Designing a minibinder against the hydrogenase assembly chaperone HybE

The site on HybE, a [NiFe]-hydrogenase assembly chaperone from Burkholderiales, mixes oily side chains with charged groups and exposed backbone. A binder must cover the greasy parts while finding partners for the polar atoms it buries. All structures and binding effects here are computed, and none is measured.

Target: MKPLLEPRVQALVAYFERVQAERMQGIPLLNAALRVEAIGFEWSTTEGDDPVAEGVLITPWFMSLVRLPALALPHHGRVGRSFVRDFGSERFDFIGAHDPAIGYHETCALFSPMGEFATQALARETARQGLALTRPAPQGTPPPVPSRRAFFLGGRA

Starting binder: EDLSEEELEELKEKMEELLEEIEDENDEEKAKPLITELVQLMILMLINDDDYKEYFNSMMERVPEFMKKYKRKKQ

Co-folded model of the target and the binder:
Amino acid sequence: MKPLLEPRVQALVAYFERVQAERMQGIPLLNAALRVEAIGFEWSTTEGDDPVAEGVLITPWFMSLVRLPALALPHHGRVGRSFVRDFGSERFDFIGAHDPAIGYHETCALFSPMGEFATQALARETARQGLALTRPAPQGTPPPVPSRRAFFLGGRA
Amino acid sequence: EDLSEEELEELKEKMEELLEEIEDENDEEKAKPLITELVQLMILMLINDDDYKEYFNSMMERVPEFMKKYKRKKQ
Repeated sequence: MKPLLEPRVQALVAYFERVQAERMQGIPLLNAALRVEAIGFEWSTTEGDDPVAEGVLITPWFMSLVRLPALALPHHGRVGRSFVRDFGSERFDFIGAHDPAIGYHETCALFSPMGEFATQALARETARQGLALTRPAPQGTPPPVPSRRAFFLGGRA
Repeated sequence: EDLSEEELEELKEKMEELLEEIEDENDEEKAKPLITELVQLMILMLINDDDYKEYFNSMMERVPEFMKKYKRKKQ
């Protein structure tokens, strides 16, 4: 049974709002100009009975790619461990996380701390741009390639 | 909390390994993703272990110190 995307993403947002309210008070890295916001979540393009929602989450302490399973699954000892995952047409190292409200999910922080974002609008635009880079046609390639510098050097040989 | 003592210990070990890797890294651009990962794990610990807050605050003061180290090694 597959939940609707929007309620699932709303549960993710509510969970991180609770983390902010309950665990992050007094933590100096918080950017008070920002609020928790989900950007561009959609079900993965991979077919399966247990689809994964993929999107970007903005919080006062990080901006992260998120892989959110459709069901609230147990963590099976995966919290804090790293896994190479597809995200759109790219691959990243994701870290396992869990909460009973949303179950097992995976995050790959793009920014932490968030001090370079003066406004929510700037963070949102950055999140949209980063997300768009992950959503060209699927490539099935290994982790993101090295900089153009490394590729260019190999081509010269 | 949902994490066992063994799971919390594995997180601490991974964080210590990252700290060693960051300490040995002289290139700021290579260090940035390692620092981001360390902060992500520190936040995960903070969420799962309320007693971790003092250590978290100490670690967050060290993040700017890693950046100072890189600037000195640019010479």

The 75-residue binder lays its second helix across the target's strands, flanked by its first and third helices. Each round alters the template, the best design so far, which is initially this sequence.

Problem: What do K14E in the first helix and L46H in the second do?

Solution: Predicted affinity is about the same, and the template stays. Binder position 14 loses hydrogen bonds to target G80 and S82, suggesting they are dispensable. The new histidine leaves target I27 for R23, bonding to its backbone.

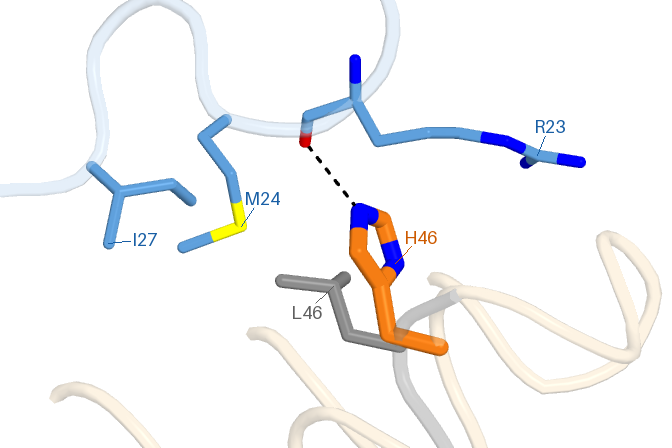
L46H near target R23, M24 and I27, with the old side chain gray, the new one orange and target residues blue. Throughout, dashed lines are the polar contacts of just the one model drawn; the text goes by what most predictions agree on, which may be fewer bonds.

Problem: How does the binder fare with K14L, E37I and L44N?

Solution: Computed binding goes down sharply, and the changes are dropped. No reliable complex emerges. Binder L44 had covered target V79 and A97, an oily patch that may suit polar asparagine poorly, but the changes cannot be judged separately.

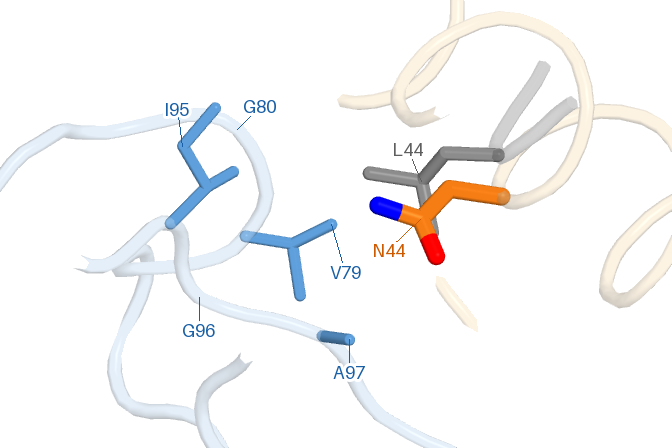
L44N with target V79, I95 and A97.

Problem: What follows from L11E, T36G and N57A?

Solution: The modelled interaction gets weaker, so the template stands. The binder's placement is uncertain. Its L11 had rested on target G80 and its T36 on A109; adding charge at the former and helix-loosening glycine at the latter could both be costly.

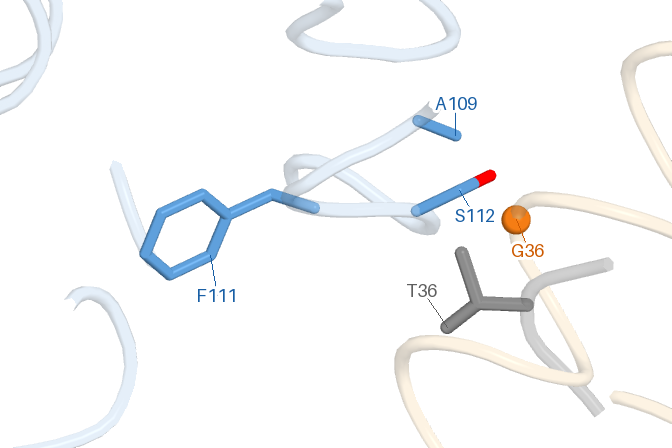
T36G with target A109, F111 and S112.

Problem: What happens with E28P, D50A and M59K?

Solution: Computed binding holds level, and nothing is kept. Binder positions 28 and 59 make no lasting target contact. Alanine in the loop at 50 removes a salt bridge to target R23, which therefore seems to contribute little.

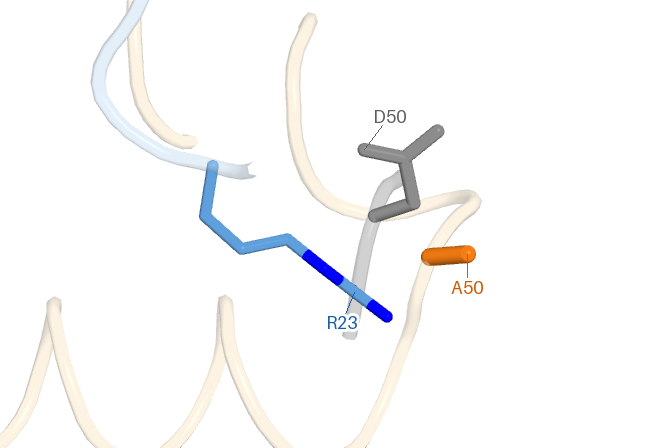
D50A beside target R23.

Problem: Where do L3R, Q40R and D50P lead?

Solution: Predicted affinity is much lower, and the set is discarded. No trustworthy arrangement is found. Binder L3 had touched target V79, while Q40, in the second helix, had hydrogen-bonded to T107 and A109. Long, charged arginines may fit neither spot.

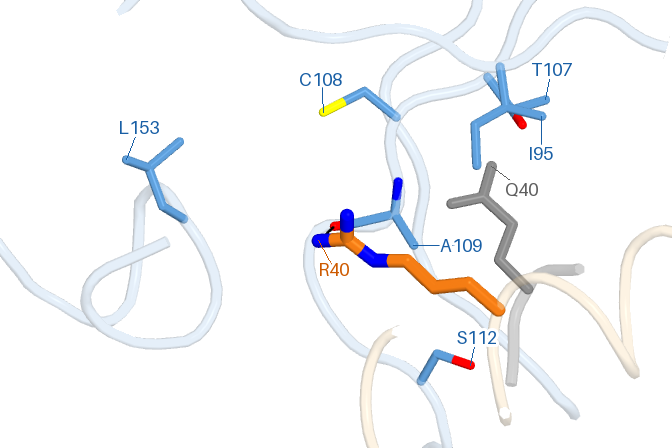
Q40R with target I95, T107 and A109.

Problem: What about V39L and Q40E, neighbors in the second helix?

Solution: The modelled interaction gets much stronger, and both enter the template. The longer leucine settles against target L29, S112 and P113, where valine hardly reached. The glutamate retains hydrogen bonds to target T107 and the A109 backbone, and adds a salt bridge to R148. Better filling and charge pairing may both help.

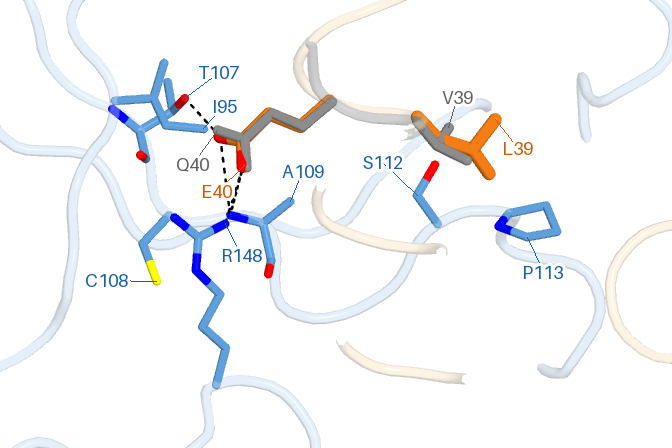
Q40E and V39L with target T107, A109, P113 and R148.

Problem: What is the effect of D2N and K53R?

Solution: Predicted affinity is essentially unchanged, so neither is adopted. Binder position 2 stays clear of the target. In the third helix, arginine gains a hydrogen bond to the target's R23 backbone but loses lysine's contact with I27, perhaps an even trade.

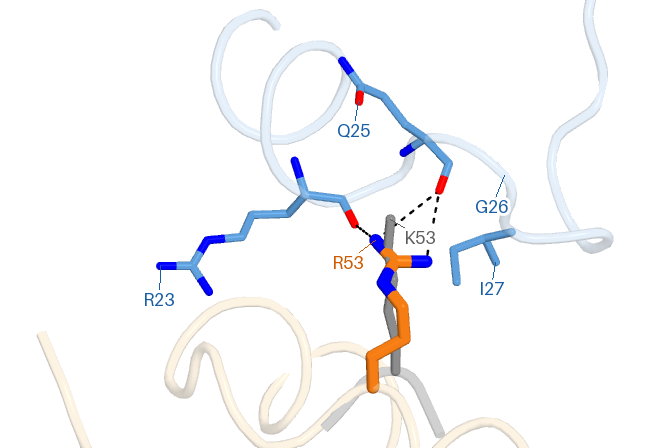
K53R with target R23, Q25 and I27.

Problem: How do L3V, E40R and M67E play out?

Solution: Computed binding goes far down, and the template is retained. Binder R40 puts positive charge beside target R148 and loses the hydrogen bond to A109, both plausible costs. Binder E67 abandons target P113, while V3 still reaches V79.

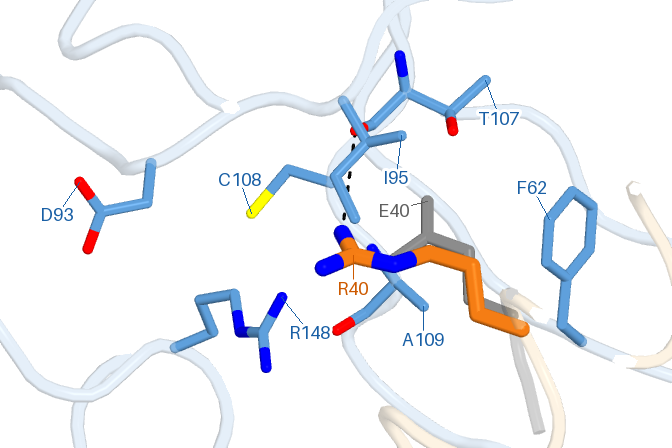
E40R with target T107, A109 and R148.

Problem: What comes of L44F, I47Y and M67Y?

Solution: The modelled interaction gets much weaker, and all are rejected. Binder F44 still covers target V79 and A97, Y47 extends from V19 to F16 and W61, and Y67 bonds to the S112 backbone. These richer contacts do not explain the loss, though the rings may be too bulky.

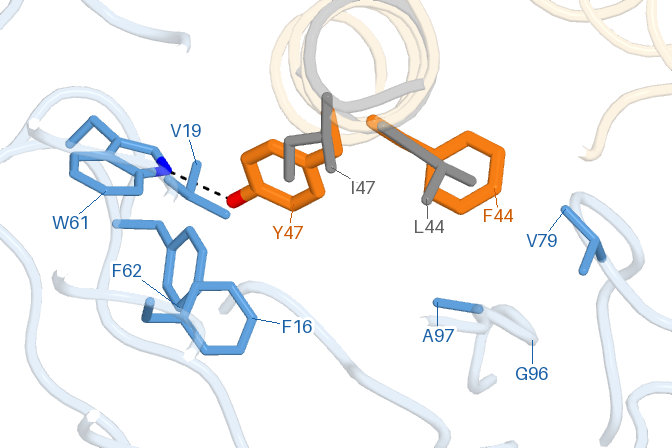
I47Y and L44F with target V19, W61, V79 and A97.

Problem: What do K14Q, E29Y and I47F bring?

Solution: Predicted affinity is far lower, leaving the template as it was. Binder Q14 loses the bond to target S82, and Y29 finds no partner. Binder F47 spreads over target Y15, F16, V19 and W61, so a ring here again accompanies a loss, possibly through crowding.

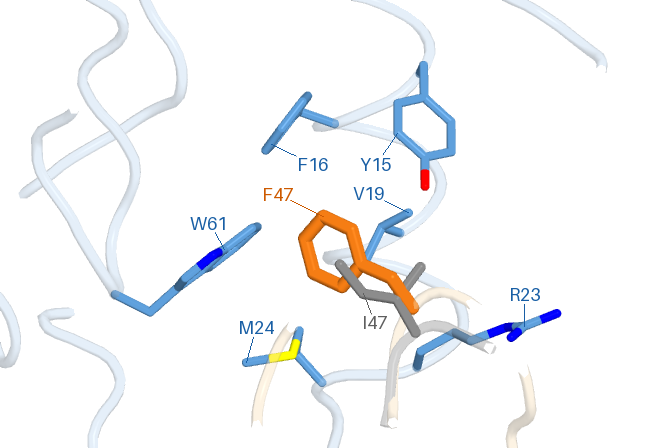
I47F with target Y15, F16, V19 and W61.

Problem: How does the design respond to I22A, N48D and D50A?

Solution: Computed binding goes up, and all three are carried forward. Binder A50 nestles against target R23, D48 only grazes it, and A22 is away from the interface. Elsewhere, binder K32 withdraws from like-charged target R149 and K71 bonds to the G115 backbone, although E40 loses its salt bridge. D50A appeared in a neutral round earlier, so credit is unclear.

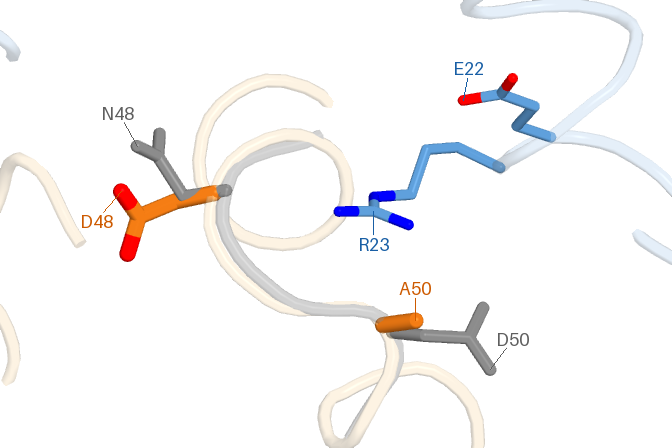
D50A and N48D with target E22 and R23.

Problem: What results from K14Q, K53N and M67L?

Solution: The modelled interaction gets considerably weaker, and none is kept. Binder N53 no longer reaches target Q25 or I27, L67 misses P113, and Q14 lets go of S82. The shorter side chains may leave the interface's edges unsupported.

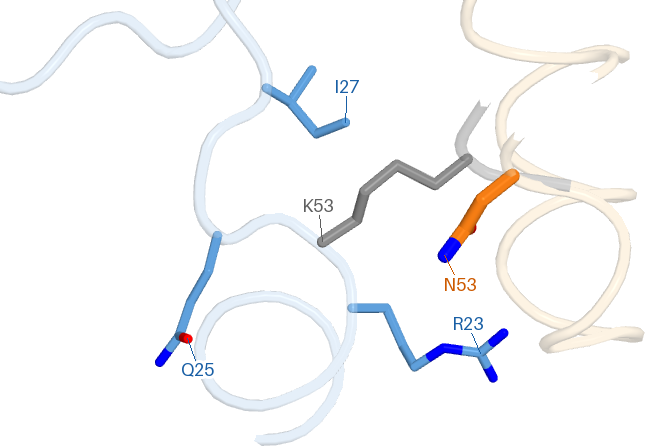
K53N with target R23, Q25 and I27.

Problem: What if the second helix takes E40F, L46R and I47V?

Solution: Predicted affinity is much lower, so the template holds. The binder docks differently. Its F40 meets target F62 and I95 but cannot supply glutamate's hydrogen bonds, R46 leaves I27, and the smaller V47 loses V19. Any of these could contribute.

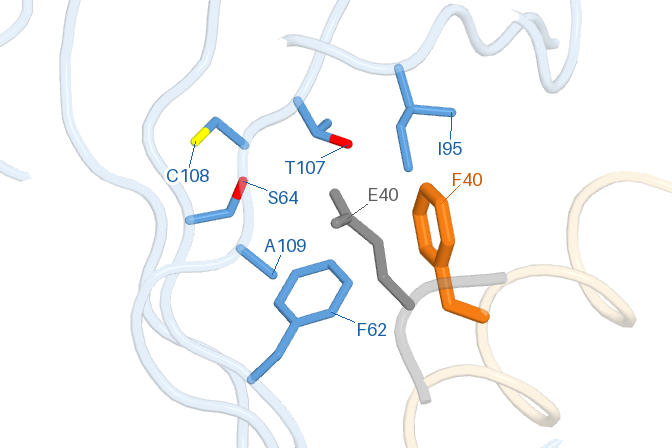
E40F with target F62, I95, T107 and A109.

Problem: What do E1N, P64Q and M67L produce?

Solution: Computed binding goes up, making this the new template. Binder N1 stays free, but Q64 now meets target P28 and L29, and L67 adds L29 to the P113 contact methionine had. Removing proline may let the third helix settle onto these nonpolar loop residues. That could explain why L67 made no such contacts earlier, alongside P64.

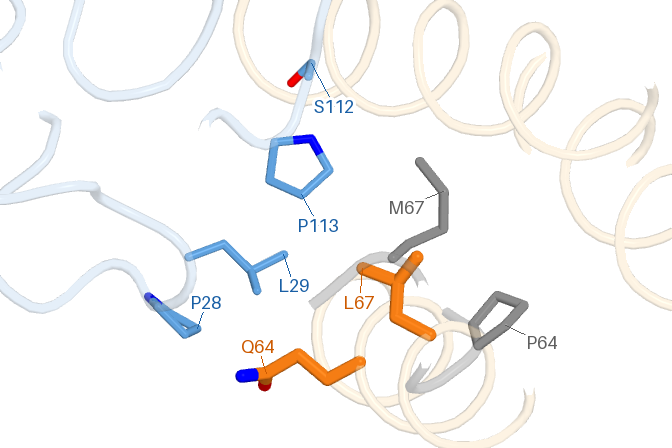
M67L and P64Q with target P28, L29 and P113.

Problem: How do E29D, L39Y and E40Y turn out?

Solution: The modelled interaction gets far weaker, and the changes are set aside. Binder D29 touches nothing on the target. Binder Y40 keeps a hydrogen bond to target T107 but not to A109. Binder Y39 adds target L29, yet L67 loses P113, suggesting that the ring displaces its neighbors.

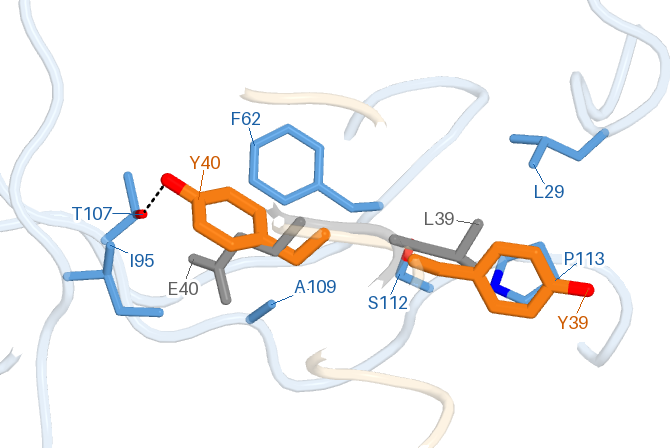
E40Y and L39Y with target L29, T107, A109 and P113.

Problem: What happens under T36V, E40P and M60Q?

Solution: Computed binding goes down steeply, and the template remains. Binder V36 lacks threonine's hydroxyl and loses the bond to the target's S112 backbone. Binder P40 gives up the bonds to target T107 and A109 and may distort the helix. A new bond from binder Q60 to the target's L29 backbone apparently cannot compensate.

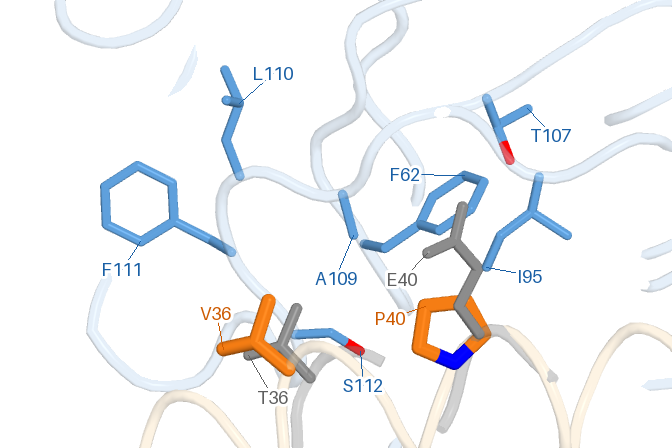
E40P and T36V with target T107, A109 and S112.

Problem: What is the outcome of D2N, E10D and L46F?

Solution: Predicted affinity hardly moves, and the template is kept. Binder position 2, by now in contact, hydrogen-bonds to target H98 either way, and asparagine adds a bond to H75. Binder F46 leans on target R23 and I27, while D10 stays clear. The extra contacts bring no evident benefit.

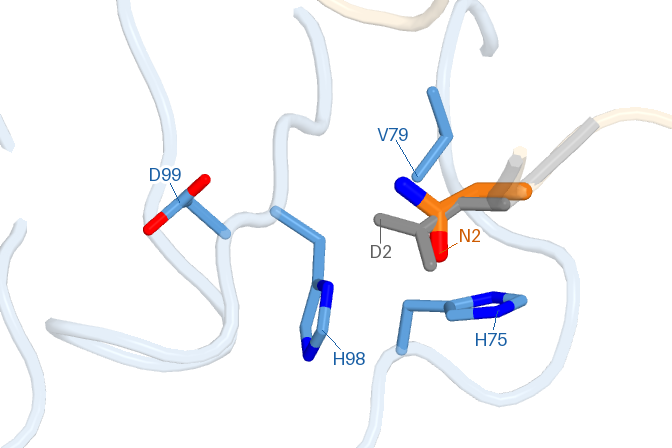
D2N with target H75, V79 and H98.

The best design carries E1N, I22A, V39L, Q40E, N48D, D50A, P64Q and M67L. Its predicted affinity is much higher than the starting binder's, and its interface is modelled with confidence.

Final binder: NDLSEEELEELKEKMEELLEEAEDENDEEKAKPLITELLELMILMLIDDADYKEYFNSMMERVQEFLKKYKRKKQ

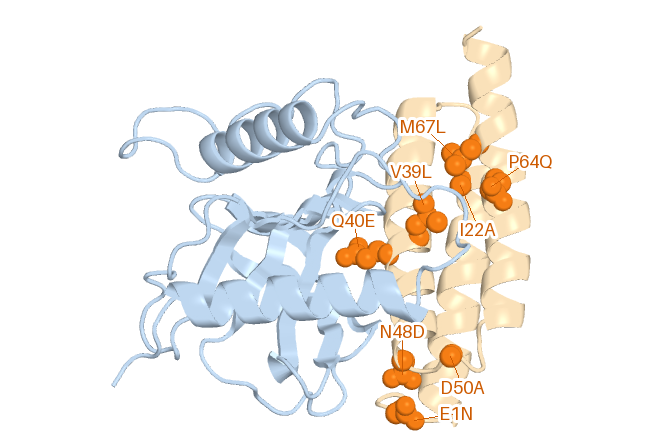
The final complex, with the target pale blue, the binder pale orange and side chains that differ from the start as orange spheres.

The predictions favor a second helix with glutamate at binder position 40, accepting hydrogen bonds from target T107 and the A109 backbone, and threonine at 36, bonding to the S112 backbone. Around these they favor medium-sized aliphatic residues: binder L39 against target P113, L41 against I95, I43 against W61, L44 against V79 and A97, and I47 against V19. On the third helix, they favor a long side chain at 53 near target I27, with binder M60, Q64 and L67 covering P28, L29 and P113.

Binder positions 2, 46 and 50 appear more tolerant. The predictions argue against arginine, proline or aromatic rings at 40, rings at 39, 44 and 47, asparagine at 44 and a shrunken side chain at 47 or 53. Since changes always came in groups, each of these preferences is an inference.